# Changing a nanobody against a DUF2188 domain-containing protein

The target is a DUF2188 domain-containing protein from Streptosporangiaceae.

Target sequence: MSFDRHLADIAREFPQWTIWRSDAGRWWATRHHPLSDTQRDAGCAMTIDADDPAALREQLRDQEGRNDGHEGGAGESEGCTGPDSP

Starting nanobody, numbered sequentially along the chain: DVQLVESGGGLVQPGGSLRLSCAYSGSGSIIVFMDWYRQAPGKERELVAGIQLISSGYADSTNYADSVKGRFTISRDSAKNTVYLQMNSLKPEDTAVYYCNARAVRDYELNSYWGQGTQVTVSS

A model of the two together, with the target as the first chain:
Amino acid sequence: MSFDRHLADIAREFPQWTIWRSDAGRWWATRHHPLSDTQRDAGCAMTIDADDPAALREQLRDQEGRNDGHEGGAGESEGCTGPDSP
Amino acid sequence: DVQLVESGGGLVQPGGSLRLSCAYSGSGSIIVFMDWYRQAPGKERELVAGIQLISSGYADSTNYADSVKGRFTISRDSAKNTVYLQMNSLKPEDTAVYYCNARAVRDYELNSYWGQGTQVTVSS
């Protein structure tokens, strides 16, 4: 199995997240630190999951603001930070 | 809920060794991280060692405070639902109450759970 390489590669790319697999074989990512008040207000995810490594990477990029994806009203800047403009 | 019970603390001479145990149990939550913290009198609680748990046979990832690297080893026995802190070459400055901490996922949230603490005293 190459799961160790996938975990290591994703963990290196997203050092603020821990990458792990459940018994059901799903791919999971959990932030190292609790969400800030700003992140919670924006609806950022503490933990995400996906069917495969590529899907997990896409969700992580969305959370980190590496593309145009948004969750909970996060802006297009440094990932899932801050609330929407007043 | 996750419950944690520490054991293995005691009085030991400088240069000695001790092994702390943290037995964990619970339902409805998946433990992702297990950590050992310590708190000396009048000081803030500080991280000593951590282990991230990876299911399905992946190797566990560990990390250590600089002050204990090379002397302390965190490990797990999943069959016994127990995390260990092997402490070697103990020094008087290692004297503290040692706490086990678990961070576990439930409903996509990460929750923190603490044990009661176990006293480690290093003195001649």

All structures and outcomes here are computed predictions, and real binding may differ.

## Step 1: V32I/I54V/S56M

With V32I/I54V/S56M in place, the binder is predicted to bind better than the starting design. In CDR1, Ile32 keeps valine's contact with target Thr18 and also reaches Trp20. In CDR2, where neither old residue made steady contact, Val54 meets the same tryptophan and Met56 grazes target Leu7. Covering the indole ring with aliphatic side chains plausibly helps, though no single change can take the credit. This variant becomes the current lead.

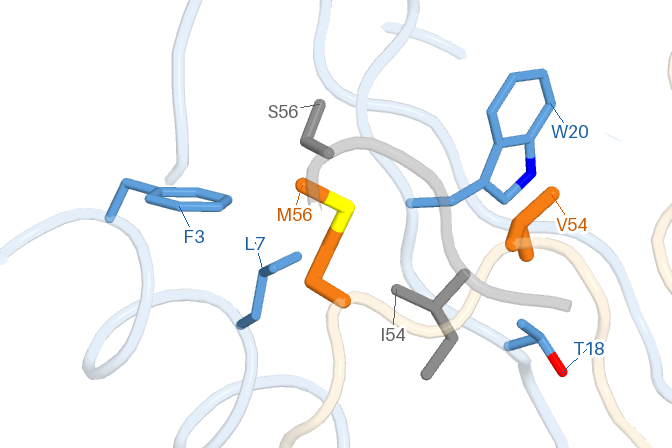
S56M and I54V near target Leu7, Thr18 and Trp20, with the old binder laid onto the new pose; old side chains are gray, new ones orange and target residues blue. Only one of the repeated predictions is pictured each time, with dashes for its possible hydrogen bonds; a bond that most other predictions lack is treated as absent in the text.

## Step 2: F33T/V54W/Y58H

For F33T/V54W/Y58H, predicted affinity falls far below the current lead's. In the lead, Phe33 rests on target Thr18 and His32, Val54 on Trp20, and Tyr58 on helical Asp4 and Leu7. The variant has no reliable pose, so its contacts are unknown. Two smaller, more polar residues may cover less surface, and tryptophan may crowd the space valine fills.

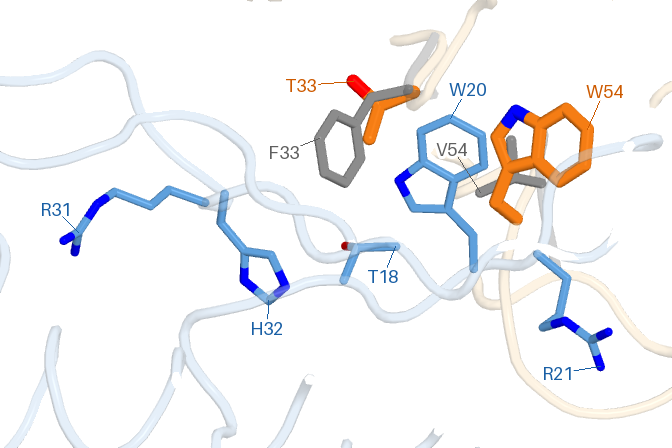
V54W and F33T, overlaid on the earlier pose, near target Thr18, Trp20 and His32.

## Step 3: I30L/F33S/L110S

Against the current lead, I30L/F33S/L110S is expected to bind much worse, and the model cannot place it confidently. Leucine alters the branching of Ile30, which lies on target Trp20. The serines probably remove nonpolar cover: Phe33's over target Thr18 and His32, and that of CDR3's Leu110 over Thr30 and Met46.

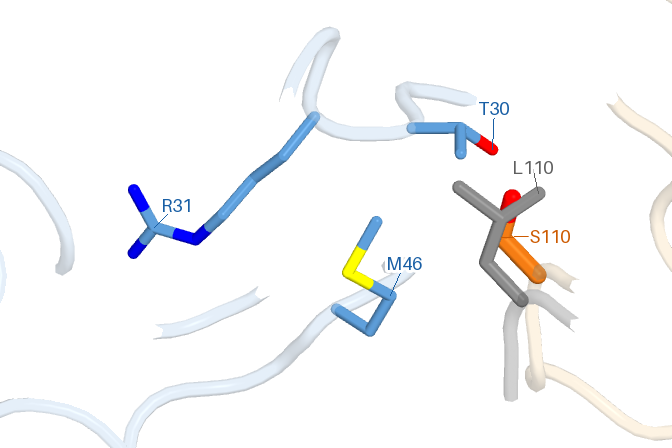
L110S beside target Thr30, Arg31 and Met46.

## Step 4: G57P/L110Y

Built from the current lead, G57P/L110Y is predicted to be a far weaker binder. Gly57 has no steady contact, and proline restricts its CDR2 backbone. Tyrosine puts a ring where Leu110 meets target Thr30 and Met46. No dependable pose emerges, and the old contacts do not explain the loss.

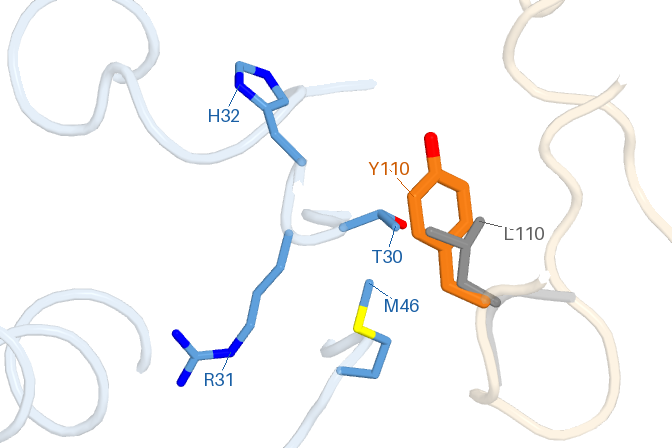
L110Y beside target Thr30, His32 and Met46.

## Step 5: I32A/Y58W/L110I

With I32A/Y58W/L110I, the binder is expected to bind much worse, and its placement is uncertain. Alanine is probably too short to replace Ile32 against target Thr18 and Trp20. Trp58 brings a larger ring to the site by target Asp4 and Leu7, while Ile110 changes the shape facing Thr30 and Met46. Staying hydrophobic evidently does not guarantee a fit.

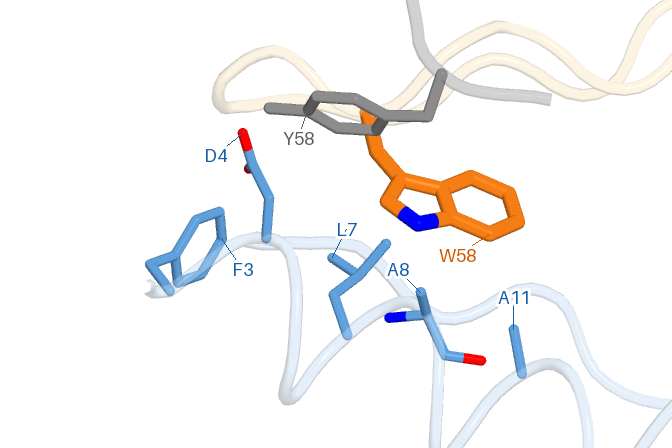
Y58W near target Asp4, Leu7, Ala8 and Ala11.

## Step 6: I32Q/Y108T/L110M

Variant I32Q/Y108T/L110M shows a steep drop in predicted affinity and no trustworthy pose. The lead's Tyr108, in CDR3, lies against target Trp28, Thr47 and Asp49, and hydrogen-bonds to the last two. Threonine is unlikely to span that patch. Gln32 also brings a polar amide toward target Trp20, and Met110 a more flexible chain toward Met46.

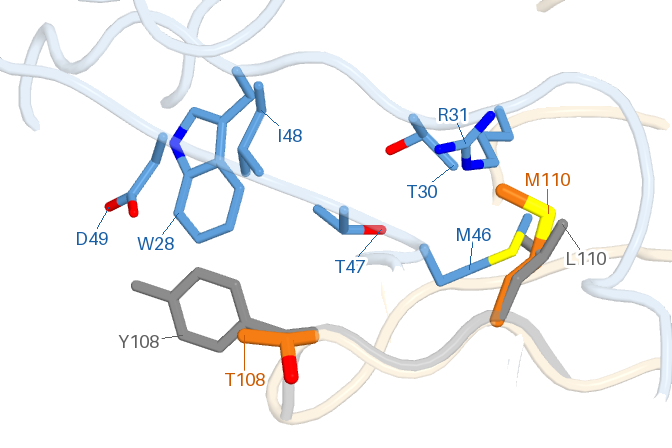
Y108T and L110M, overlaid on the earlier pose, near target Trp28, Met46, Thr47 and Asp49.

## Step 7: F33E/Y108I/L110E

Compared with the current lead, F33E/Y108I/L110E is modelled as binding far worse, without a settled pose. Glutamates replace Phe33 on target Thr18 and His32 and Leu110 on Thr30 and Met46, and burying their charges would probably be costly. Ile108 lacks the ring and hydroxyl that tyrosine offers target Trp28 and Asp49.

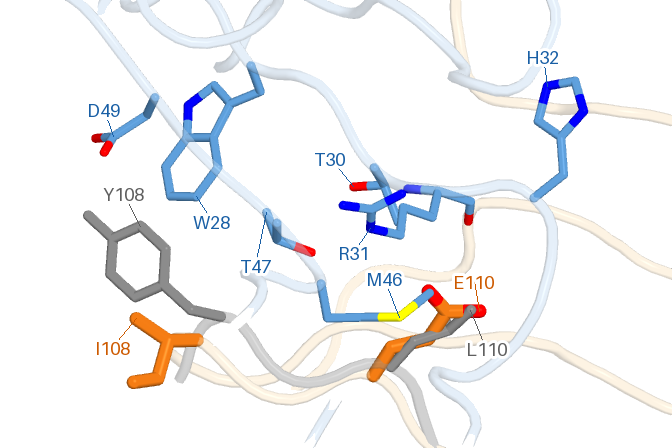
Y108I and L110E, overlaid on the earlier pose, near target Trp28, Thr30, Met46 and Asp49.

## Step 8: V54I/R103L/V105Q

The V54I/R103L/V105Q variant is predicted to be much weaker than the current lead and cannot be positioned reliably. Position 54 returns to isoleucine, which made no steady contact at the start, whereas valine meets target Trp20. In CDR3, leucine cannot make Arg103's side-chain hydrogen bond to the backbone of target His32, and glutamine makes Val105's contact site on Thr30 more polar. Any of these could contribute.

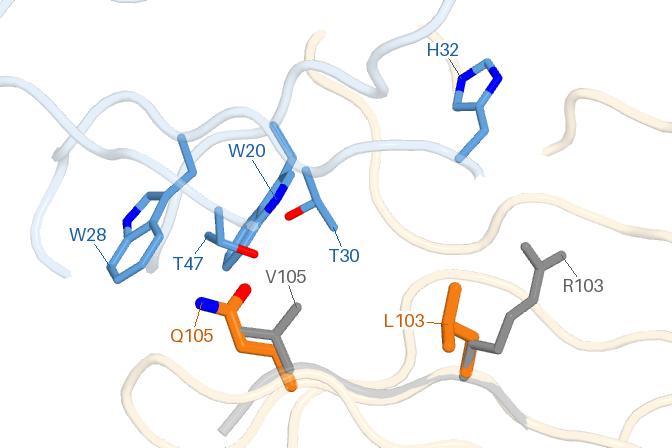
V105Q and R103L, overlaid on the earlier pose, near target Thr30, His32 and Thr47.

## Step 9: S55N/L110Y

With S55N/L110Y in place, the binder is predicted to bind better. Ser55 had no steady contact, but Asn55 touches target Met1 and forms a backbone-to-backbone hydrogen bond with Arg21, on a strand. Since that bond uses the main chain, asparagine may act by favoring a suitable loop shape.

Tyr110 keeps leucine's contacts with target Thr30 and Met46, and the binder's Val105 gains one with Thr47. The tyrosine also appeared in step 4, so its effect seems to depend on its partner change. This variant becomes the current lead.

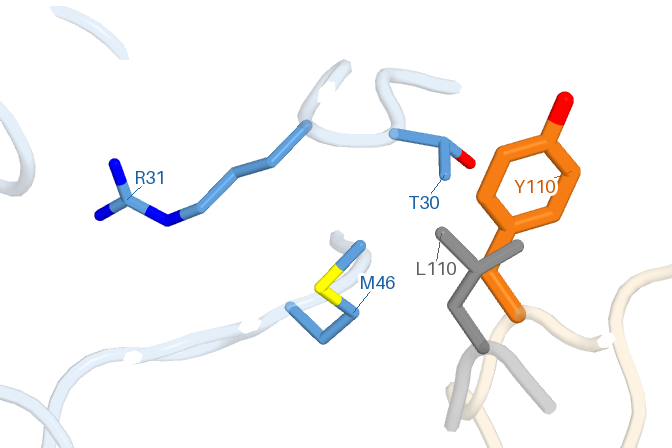
L110Y next to target Thr30, Arg31 and Met46.

## Step 10: G57P/S112N

For G57P/S112N, computed affinity is sharply reduced relative to the current lead. Gly57 now brushes target Phe3, Asp4 and Leu7, while Ser112 in CDR3 has no steady contact. The variant yields no convincing pose, and these sparse contacts cannot tell us why.

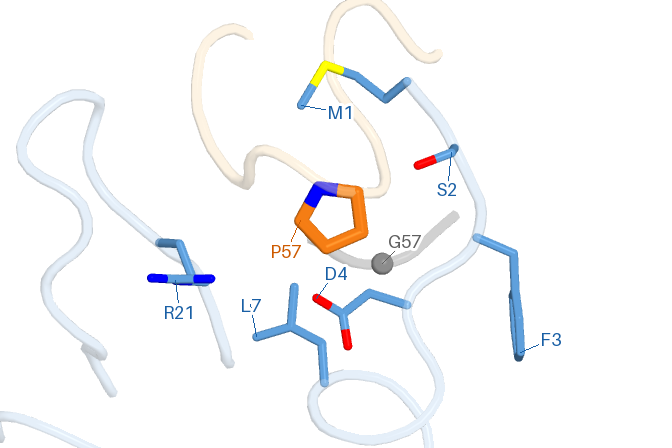
G57P, overlaid on the earlier pose, near target Phe3, Asp4 and Leu7.

## Step 11: Y108Q/Y110F

Against the current lead, Y108Q/Y110F is expected to bind far worse, with its pose unresolved. Tyr108 covers target Trp28, Thr47, Ile48 and Asp49, with hydrogen bonds to Thr47 and Asp49. Glutamine can hydrogen-bond but lacks the broad aromatic face, a plausible liability. Phe110 keeps the ring that meets target Thr30 and Met46 but drops its hydroxyl.

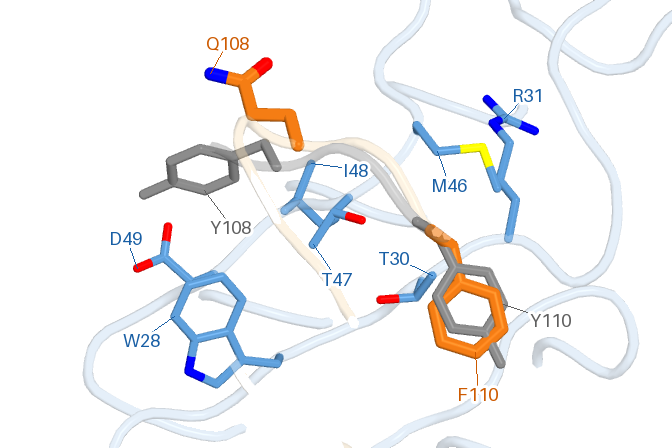
Y108Q and Y110F, overlaid on the earlier pose, near target Trp28, Met46, Thr47 and Asp49.

## Step 12: I30T/G57S/Y110S

Made from the current lead, I30T/G57S/Y110S is predicted to be the weaker binder by a wide margin. Binder Thr30 still meets target Trp20, but Ser57 only grazes Phe3, and Ser110 keeps Met46 while losing the target's Thr30.

The binder also shifts. Its Asn55 trades the backbone bond with target Arg21 for a hydrogen bond to Ile19's backbone, and Met56 leaves Thr18. Binder Ile32 regains target Thr18, and Arg103 bonds to His32's backbone again, but these gains apparently do not compensate.

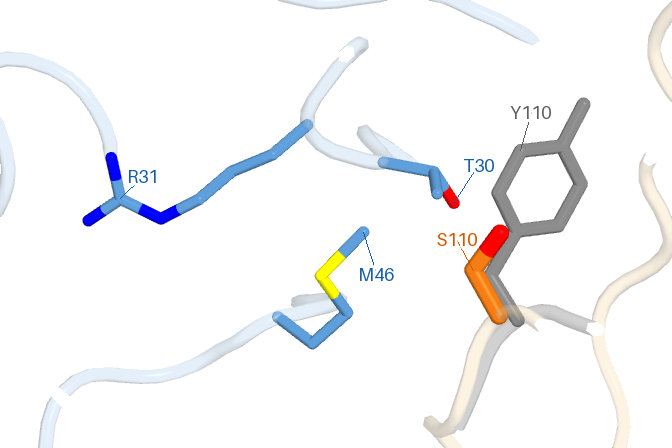
Y110S beside target Thr30, Arg31 and Met46.

## Step 13: N55L/A59W/V105Y

With N55L/A59W/V105Y, the binder is expected to bind much worse and has no clear placement. Leucine may disfavor the loop shape that lets Asn55 bond to target Arg21. Large rings replace Ala59, which skims target Phe3, and Val105, which sits against Trp20 and Thr47, so crowding is another possibility.

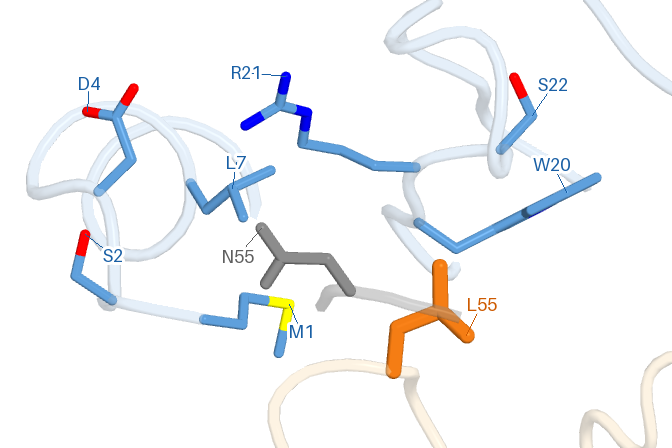
N55L near target Met1, Trp20 and Arg21.

## Step 14: I32T/Y108F/Y110F

Variant I32T/Y108F/Y110F has far lower predicted affinity than the current lead, and no credible pose. Threonine shortens and polarizes binder position 32, which faces target Trp20. Both tyrosines lose their hydroxyls, which at 108 probably costs the bond to target Asp49. Phe110, facing Thr30 and Met46, is shared with step 11 and remains a suspect too.

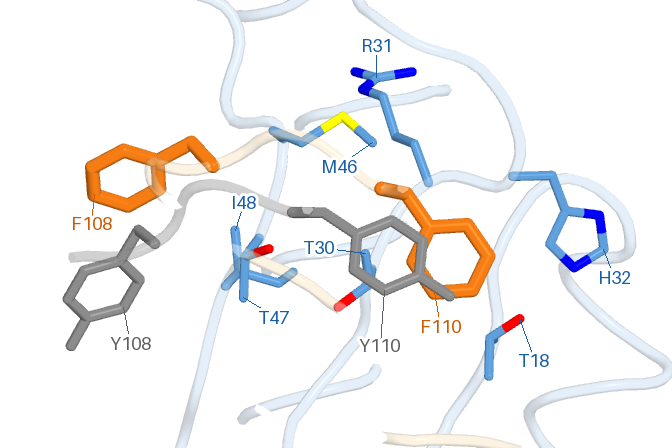
Y108F and Y110F near target Thr30, Met46, Thr47 and Ile48.

## Step 15: F33A/N55S/Y110L

Compared with the current lead, F33A/N55S/Y110L is predicted to bind much worse. Ala33 loses phenylalanine's contact with target Thr18, Ser55 loses Met1 and the bond to Arg21, and Leu110 still meets Thr30 and Met46. The pose moves: binder Ile32 gains target Thr30, Tyr58 gains Leu7 and Ala8, and Met56 leaves Thr18.

This variant is the step 1 design plus F33A. That design was only plainly behind the current lead, which suggests that removing the Phe33 ring carries its own cost.

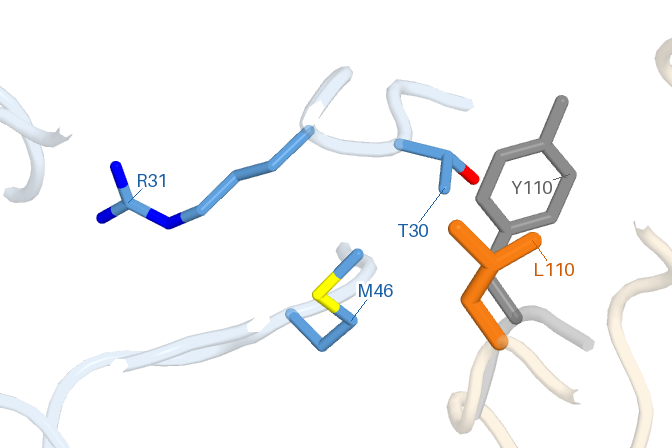
Y110L beside target Thr30, Arg31 and Met46.

## Step 16: I30L/I32V/F33Y

The I30L/I32V/F33Y variant is modelled as far weaker than the current lead, with no reliable pose. All three CDR1 changes are conservative, but binder Ile30 and Ile32 both lie on target Trp20, and Phe33 on Thr18. Moving a branch, removing a carbon and adding a hydroxyl may together spoil a close fit.

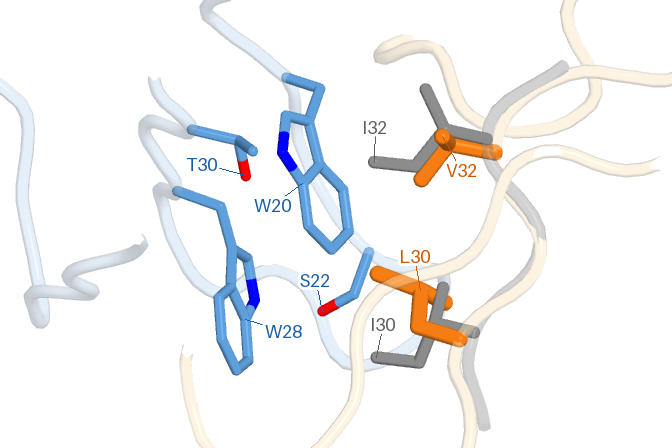
I30L and I32V, overlaid on the earlier pose, near target Trp20, Trp28 and Thr30.

## Step 17: Q52L/G57P/R106Y

With Q52L/G57P/R106Y in place, the binder is predicted to bind better. Positions 52 in CDR2 and 106 in CDR3 make no steady contact before or after. Pro57 sits against target Asp4 and Leu7, which glycine only brushed. Nearby, binder Asn55 adds a contact with Arg21, and Tyr58 gains Leu7 and Ala8.

Proline may brace CDR2 against the target helix, but it also appeared in steps 4 and 10, so any benefit depends on the surrounding sequence. This variant becomes the current lead.

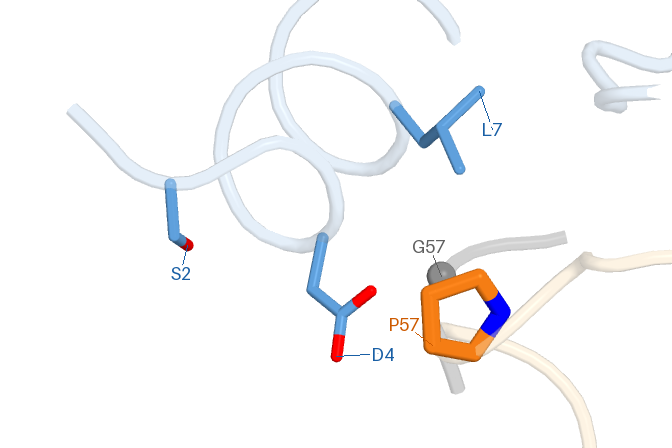
G57P beside target Ser2, Asp4 and Leu7.

## Step 18: N55Y/Y58Q/Y108S

For N55Y/Y58Q/Y108S, predicted affinity drops far below the current lead's, and the pose is undetermined. The lead's Tyr58 spans target Leu7, Ala8, Ala11 and Ile19 and hydrogen-bonds to Ile19's backbone. Glutamine is unlikely to match that, just as Ser108 is unlikely to cover target Trp28, Thr47 and Asp49. Tyr55 may also disturb the backbone pairing with Arg21.

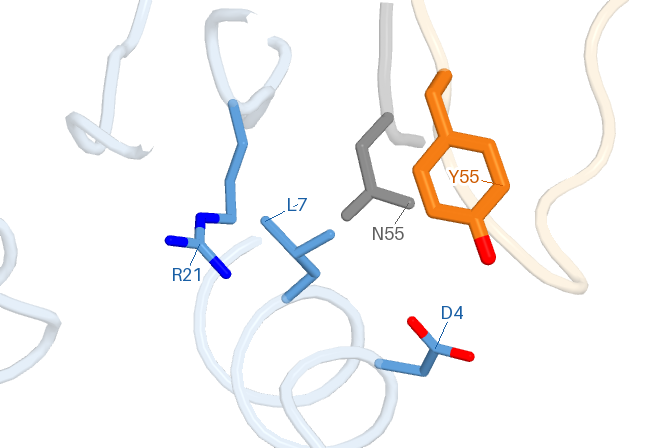
N55Y near target Asp4, Leu7 and Arg21.

## The final design and what the target favors

The best design comes from step 17 and carries V32I/Q52L/I54V/S55N/S56M/G57P/R106Y/L110Y. It is predicted to bind far better than the start, with a confidently modelled interface.

Final sequence: DVQLVESGGGLVQPGGSLRLSCAYSGSGSIIIFMDWYRQAPGKERELVAGILLVNMPYADSTNYADSVKGRFTISRDSAKNTVYLQMNSLKPEDTAVYYCNARAVYDYEYNSYWGQGTQVTVSS

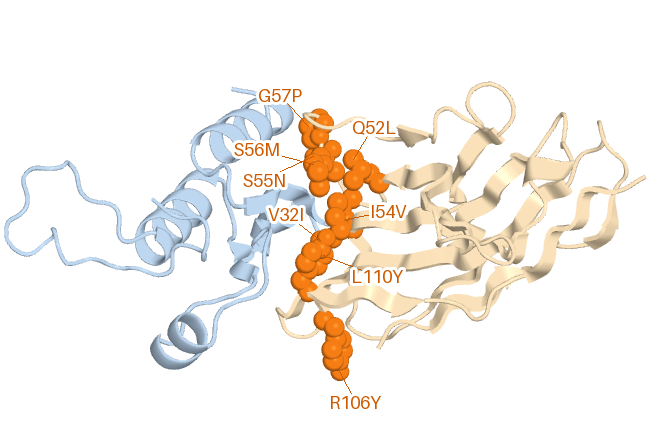
The whole final complex, with the target pale blue, the binder pale orange and side chains that differ from the start as orange spheres.

The predictions favor aliphatic side chains around target Trp20, supplied by binder Ile30, Ile32, Val54 and Val105, with Met56 on neighboring Thr18. In CDR2, they favor Asn55 pairing with the backbone of target Arg21, and Tyr58 lying between the helix and Ile19. Pro57 suits target Asp4 and Leu7 in this sequence, though not in every background.

In CDR3, the predictions favor tyrosine at 108, offering a ring and hydrogen bonds to target Trp28, Thr47 and Asp49. Position 110 accepts a large side chain, leucine or tyrosine, over target Thr30 and Met46.

Changes came in groups, so these preferences are inferences. The predictions argue against small or charged residues at the nonpolar contacts, and against extra bulk at binder positions 54 and 105. They also favor keeping Tyr58, Tyr108 and Phe33, even though the last makes no steady contact in the final pose: every variant replacing one of them is predicted to bind far worse.